A glutamate, flanked by nonpolar patches, marks the middle of this site on the target, 2,3-diphosphoglycerate-dependent phosphoglycerate mutase.

Target sequence: MDLYFTRHGKTEWNQERRFQGSNGDSPLLPQSYKEIKALGEKVKNVPFEVIYASTAKRARDTAEGINQMLAHPVEIIFTDKLRELGLGLLEGQKIEEMYERFPENLPNLRNHLDKYDPTPFNGEPITAAITRIETVVADAVAQHDGPILFVGHGASLTAAIQWMTGKELSQLREMGGLFNSSLTILETEEPNNLLPYQLKVWNEVDFLGLENKPEPLL

Starting minibinder: RRRRIHLKLRRRNDDDDPDDDDNYRIEYDPEDAADGPPTKREMYKQILEDFDEGEITFEQARLMQKALRQ

The predicted pose of the binder on its target:
Amino acid sequence: MDLYFTRHGKTEWNQERRFQGSNGDSPLLPQSYKEIKALGEKVKNVPFEVIYASTAKRARDTAEGINQMLAHPVEIIFTDKLRELGLGLLEGQKIEEMYERFPENLPNLRNHLDKYDPTPFNGEPITAAITRIETVVADAVAQHDGPILFVGHGASLTAAIQWMTGKELSQLREMGGLFNSSLTILETEEPNNLLPYQLKVWNEVDFLGLENKPEPLL
Amino acid sequence: RRRRIHLKLRRRNDDDDPDDDDNYRIEYDPEDAADGPPTKREMYKQILEDFDEGEITFEQARLMQKALRQ
């Protein structure tokens, strides 16, 4: 079966370059609703059986915006297990200022997840985030036969998707991070649907009409 | 609701290189398998649950998953 993944639409804190983890939240930008509609149009004829979405408002709004565009809207199951990486004391802070305060740890979040240590700011270990998302995906695959859409966040989904394709922790950032409202597709293997999954589409944004793709900060 | 299966990560041979990921296998407790051997799907779900409950480390879970794919 095919597993579809997207990162919620761009928010005010994304634009302001503020950390937005499991506890932070900010509204979607007006342009983000246009991009969500473009993603919905891209996938409108996919016969999704179900949508799984993070409980964060930015993810709920994105999932609902996509679902409204589908030829056949489906149930959305909300789960905290799809939440963004817990960022602890970083929540709401300016990213550049926090890089000055944590000059060894924060570059690892973008480049070397195997070396990332969130302890100084009471953040979530990357392995915990990977496993909670893998659990949601494993449960969904066990219950469904048709294509499934997952709506989550940048850092946690990037790590979990790359992990589920068979990458080592040191390799999870080699293809960069997910753009907002991007399209990623994994394919499971029958009969057992064990990892690794096949990467069919990675981080596609061409349908959004973006002229330049800024690198994701998370 | 699925049954609980107690899983253990074992080396295939004590002399084998512990740093070679292919030198590991999964054992299950036969008393947990009264209704038949656990399927690969059952063992996979148990591995994830065992990590979430703190029964195994992430590295142990990774090695167990790799052993399941054999």

All structures here are predictions, and the binding outcomes are computed from them, not measured.

The 70-residue binder meets the target with two helices. Its Y44 (helix 1) and Q65 (helix 2) both hydrogen-bond to that glutamate, E134. The target's W163 and L169 form one flanking patch, and its loop around L194 forms the other. Each round is compared with the parent sequence, meaning the best design so far.

Round 1 makes L68F in helix 2, where the leucine only grazes target L194. Predicted binding is far weaker. The binder can no longer be placed reliably, perhaps because a rigid ring needs more room than the loop allows.

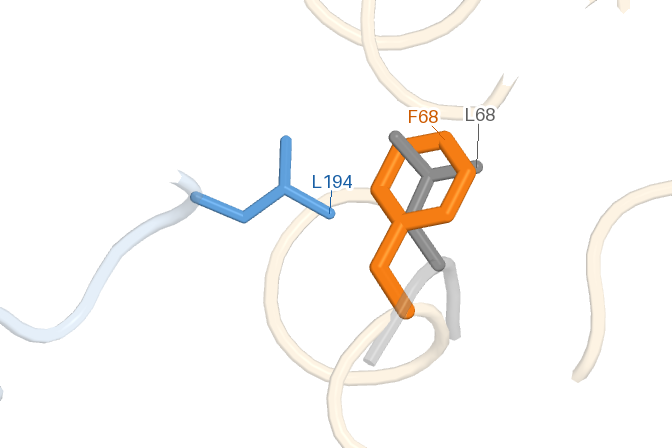
L68F beside target L194, with the old side chain gray, the new one orange and target residues blue. Each close-up shows one of several predicted models, with close polar atoms joined by dashes; only those that persist from model to model count as bonds in the text.

Round 2 tries F51Y/R69V. F51, in helix 1, rests on target T127 and T131, while R69, in helix 2, hydrogen-bonds to the target's L195 backbone and lies against L195 and P196. The pair is computed to be unfavorable. Y51 keeps only T131, and V69 touches target L194 but has no side-chain donor for the backbone bond. Either loss could matter.

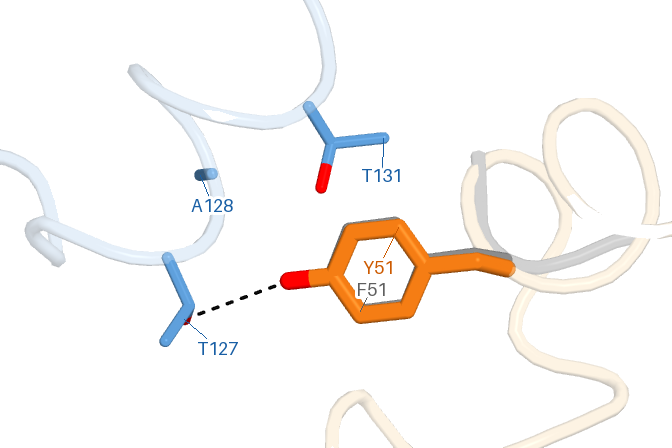
F51Y near target T127, A128 and T131.

Round 3 brings K45L/A61M. K45, in helix 1, forms a salt bridge with target D139, and A61, in helix 2, has no stable contact. The combination is expected to enhance affinity and becomes the parent sequence. L45 settles against target A138 and M61 reaches T131, though binder R41 loosens from target N192. Added nonpolar packing may outweigh the lost bridge, but neither substitution can be credited alone.

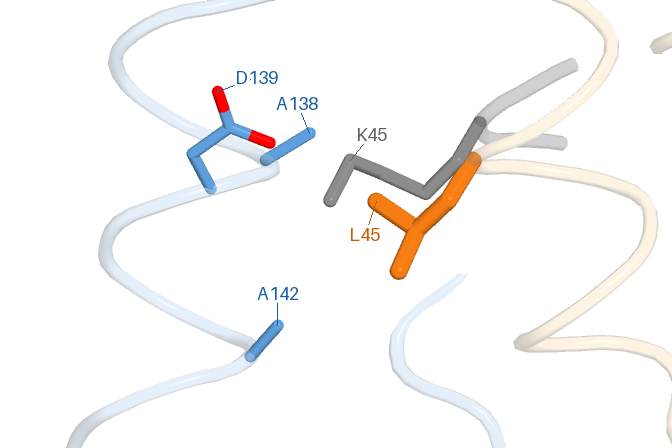
K45L near target A138, D139 and A142.

Round 4, Q65M/L68V, changes the glutamine bonded to target E134 and the leucine now nestled against target L194. It is predicted to be strongly deleterious. Both new residues only brush those partners. Plausibly, methionine cannot replace the amide's bond to the carboxylate, and valine is too short to pack well.

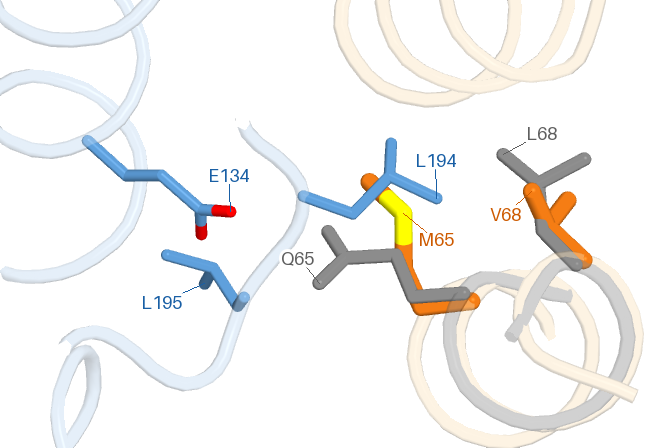
Q65M/L68V with target E134, L194 and L195.

In round 5, L45D/R69Q replaces the leucine on target A138 and the arginine contacting target L195 and P196. This is predicted to be neutral, and the parent sequence stays. D45 has no lasting contact, but Q69 preserves the L195 backbone bond, suggesting that an amide can serve there. Binder R41 gains a bond to the target's A138 backbone, while K40 and L68 lose some packing on the loop, so effects may cancel.

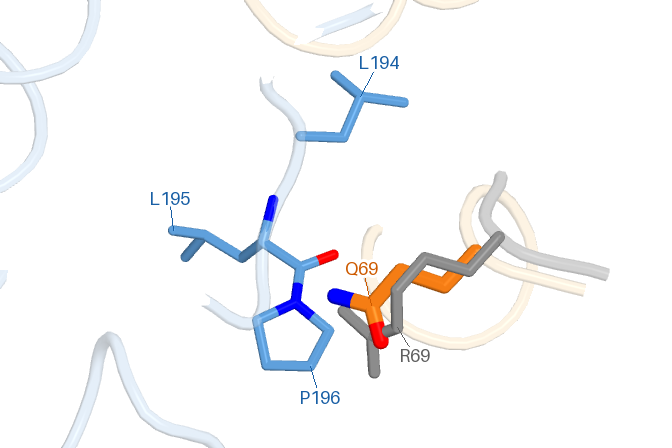
R69Q beside target L194, L195 and P196.

Round 6 tests R41E/F58S. R41, in helix 1, skims target V141, A142, N192 and N193, and F58, in helix 2, sits against target T127, W163 and L169. The result is computed to be highly unfavorable, with no dependable binding geometry. Removing a ring from a nonpolar patch is a likely cause, although the charge reversal may contribute.

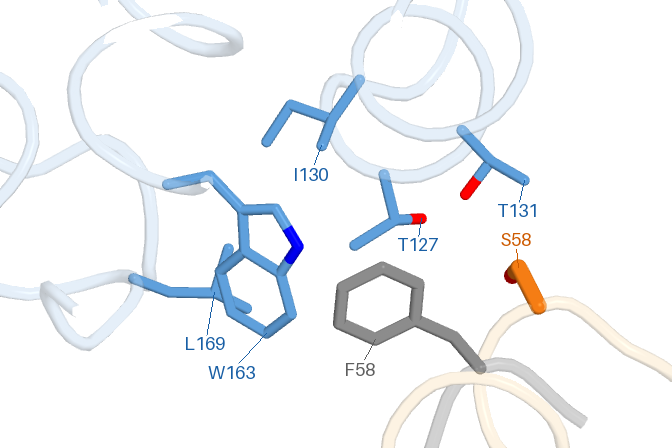
F58S among target T127, I130, W163 and L169.

Round 7 replaces the same two residues, with the same original contacts, through R41L/F58L. Predicted binding is much weaker, and the binder's placement is again uncertain. Leucine is hydrophobic but may not fill the ring's space, though the pairing leaves the cause open.

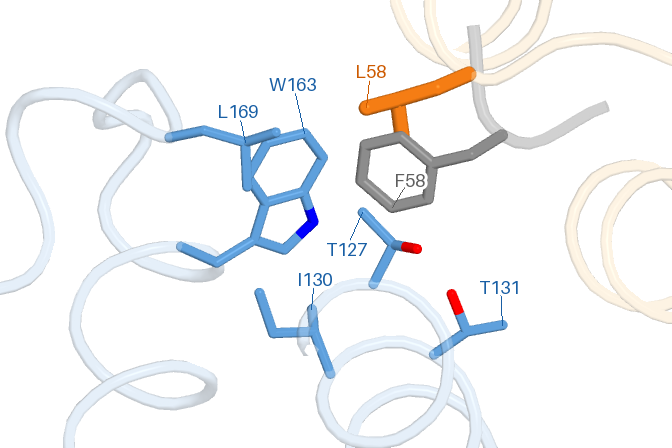
F58L among target T127, I130, W163 and L169.

Round 8, Q65H/R69L, changes the residues that hydrogen-bond to target E134 and the L195 backbone, respectively. It is expected to reduce affinity. H65 hardly reaches E134, and L69 leans on target L194. Losing the two bonds is a reasonable explanation.

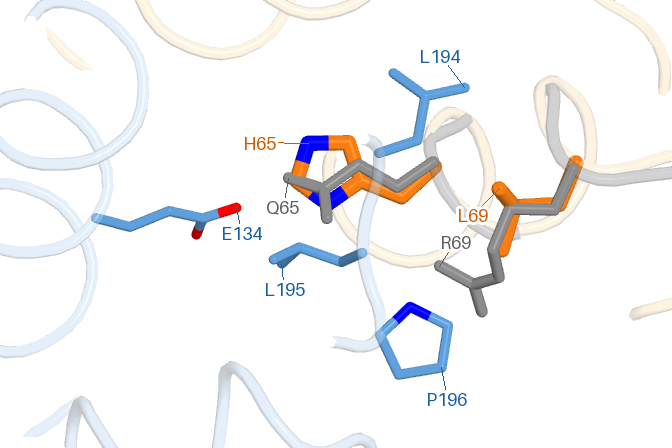
Q65H/R69L with target E134, L194, L195 and P196.

Round 9 makes L48N/R62T. L48, in helix 1, lies against target E134, and R62, in helix 2, against target W163. The pair is predicted to be severely damaging, and no trustworthy arrangement of the complex emerges. Both replacements offer less nonpolar surface and probably cover these partners poorly.

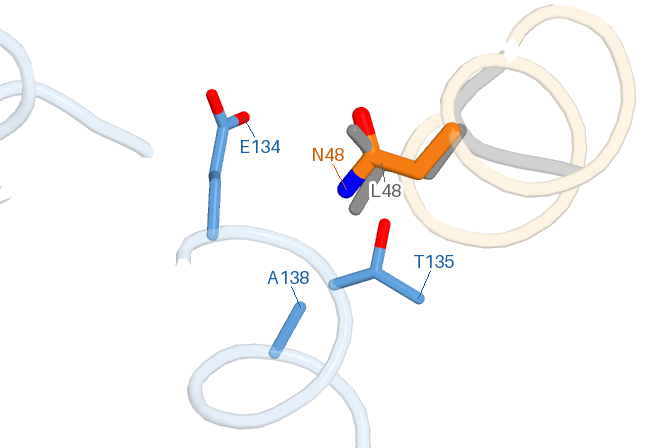
L48N near target E134, T135 and A138.

Round 10 applies F51T alone, replacing a ring that touches target T131. This is predicted to be beneficial and joins the parent sequence. T51 still meets T131. Binder D52 now also touches T131 and forms a salt bridge with target K81, while F58 adds target I130 and M61 leaves T131. The smaller side chain seems to let its neighbors settle closer.

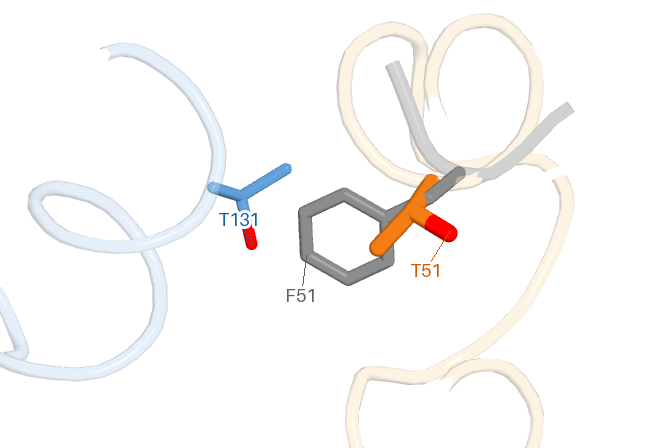
F51T beside target T131.

Round 11 pairs a change at a contact-free loop position with a return to phenylalanine against target T131, giving T39S/T51F. Predicted binding is weaker. S39 makes no stable contact, M61 returns to T131, and the new D52 and F58 contacts vanish. That reversal points to bulk at position 51 as the cause.

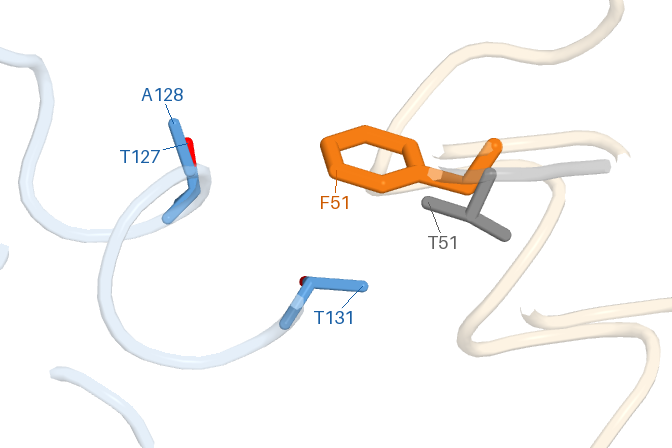
T51F near target T127, A128 and T131.

Round 12 is K40F, in helix 1, where the lysine lies along target N192 and L194. It is expected to reduce affinity sharply. F40 finds no stable partner, and binder D52 loses its packing against target T131. A flexible chain may follow this loop in a way a ring cannot.

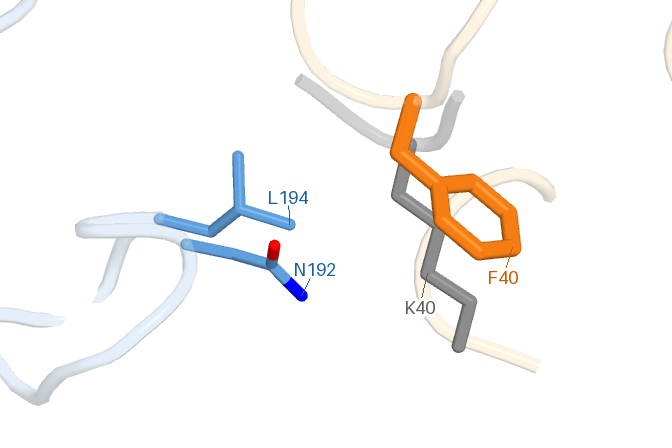
K40F beside target N192 and L194.

Round 13 makes D29S at a binder loop position without regular target contact. The substitution is predicted to be neutral and is not kept. Serine makes no contact either, which probably explains the indifference.

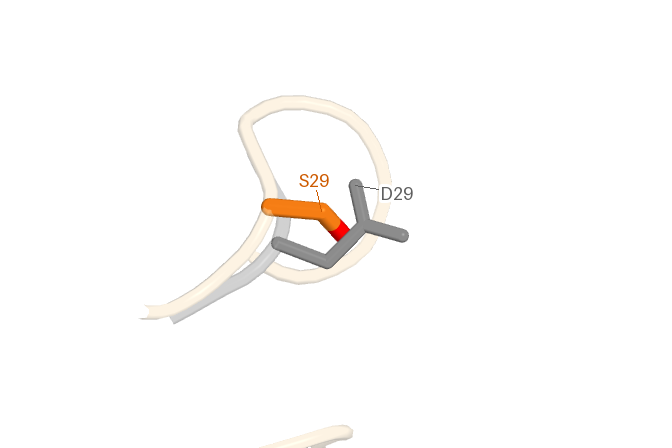
D29S, with no target residue near enough to draw.

Round 14 tries L45M/R69W, changing the residues on target A138 and the L195 backbone. It is computed to be unfavorable. M45 touches A138 and D139, and W69 keeps the backbone bond while covering L194 and L195. Binder K40 does lose target N192, but the contacts do not clearly explain the decline.

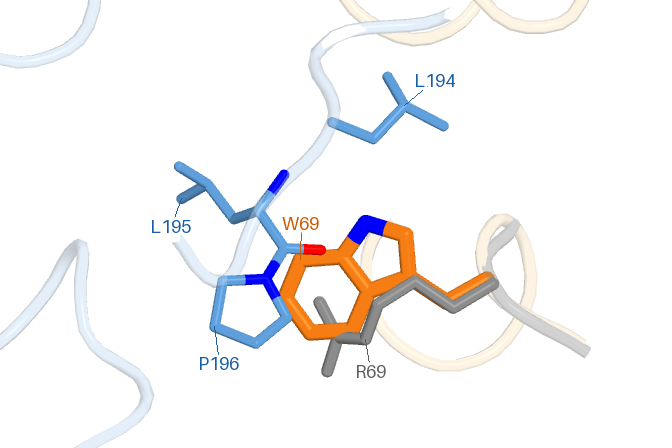
R69W beside target L194, L195 and P196.

In round 15, F58S/M61A replaces the ring spanning target T127, I130, W163 and L169, and the methionine that now rests on W163. Predicted binding is far weaker. S58 just grazes T127, A61 has no stable contact, and binder D52 slips off target T131. Leaving the nonpolar patch largely uncovered is the likely reason.

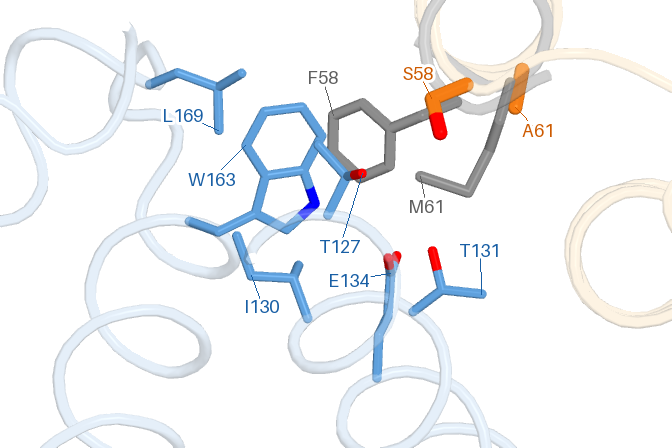
F58S/M61A with target T127, I130, W163 and L169.

Round 16 tests R41M alone, where the arginine lightly touches target V141, A142, N192 and N193. It is predicted to be tolerated, with no real gain, so the parent sequence stands. M41 fits against A142 and N193, and binder L45 adds target D139. The arginine's charge appears dispensable, which suggests, without proving, that losing F58 drove rounds 6 and 7.

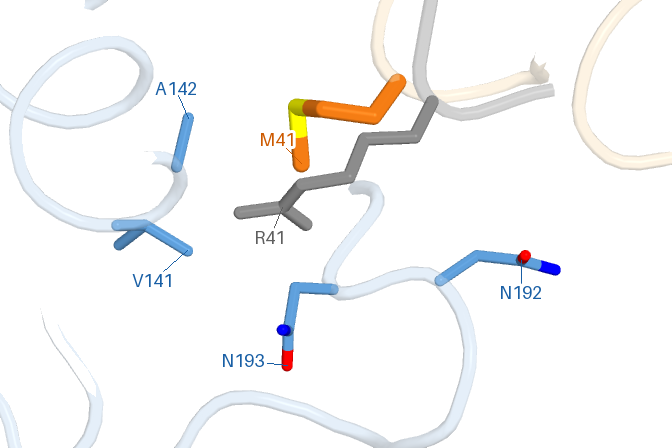
R41M among target V141, A142, N192 and N193.

Round 17 makes D15S/M61K. D15 is a loop residue with no stable contact, and M61 touches target W163. The pair is predicted to be deleterious. S15 remains unengaged, while K61 hydrogen-bonds to target T131 and forms a salt bridge with E134. Binder D52 gains a bond to target T135 but loses K81 and T131. The new polar contacts may not repay those losses and the cost of stripping water from lysine.

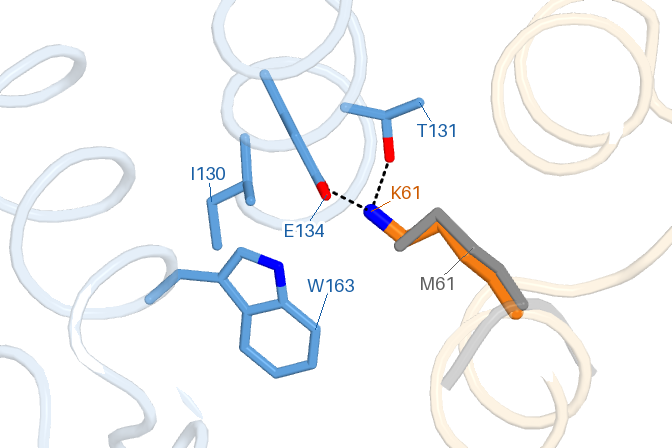
M61K near target I130, T131, E134 and W163.

The best design overall carries K45L/F51T/A61M, from rounds 3 and 10. Its predicted binding is far stronger than the starting design's, and its interface is modelled with confidence.

Final sequence: RRRRIHLKLRRRNDDDDPDDDDNYRIEYDPEDAADGPPTKREMYLQILEDTDEGEITFEQMRLMQKALRQ

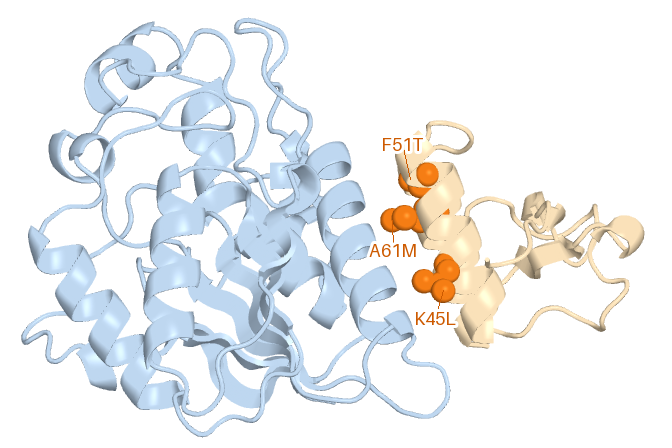
The final complex, with the target pale blue, the binder pale orange and the side chains changed by K45L/F51T/A61M as orange spheres.

The predictions favor a binder that covers the target's W163 patch with an aromatic F58, supported by the long chains of M61 and R62. Around target E134, they favor hydrogen bonding from Q65 and packing from L48. Y44 does both but is never varied. A small residue at binder position 51 appears to let D52 reach target K81. Along the target's L194 loop, the preferred set is a flexible K40, a leucine at 68 and a slender hydrogen-bond donor, arginine or glutamine, at 69. Binder positions 29, 41 and 45 look more forgiving.

The models argue against phenylalanine at 40, 51 or 68, each tested in a single substitution. Paired substitutions also caution against shrinking F58, removing the Q65 bond or putting lysine at 61. An added contact is worth judging by what it costs its neighbors.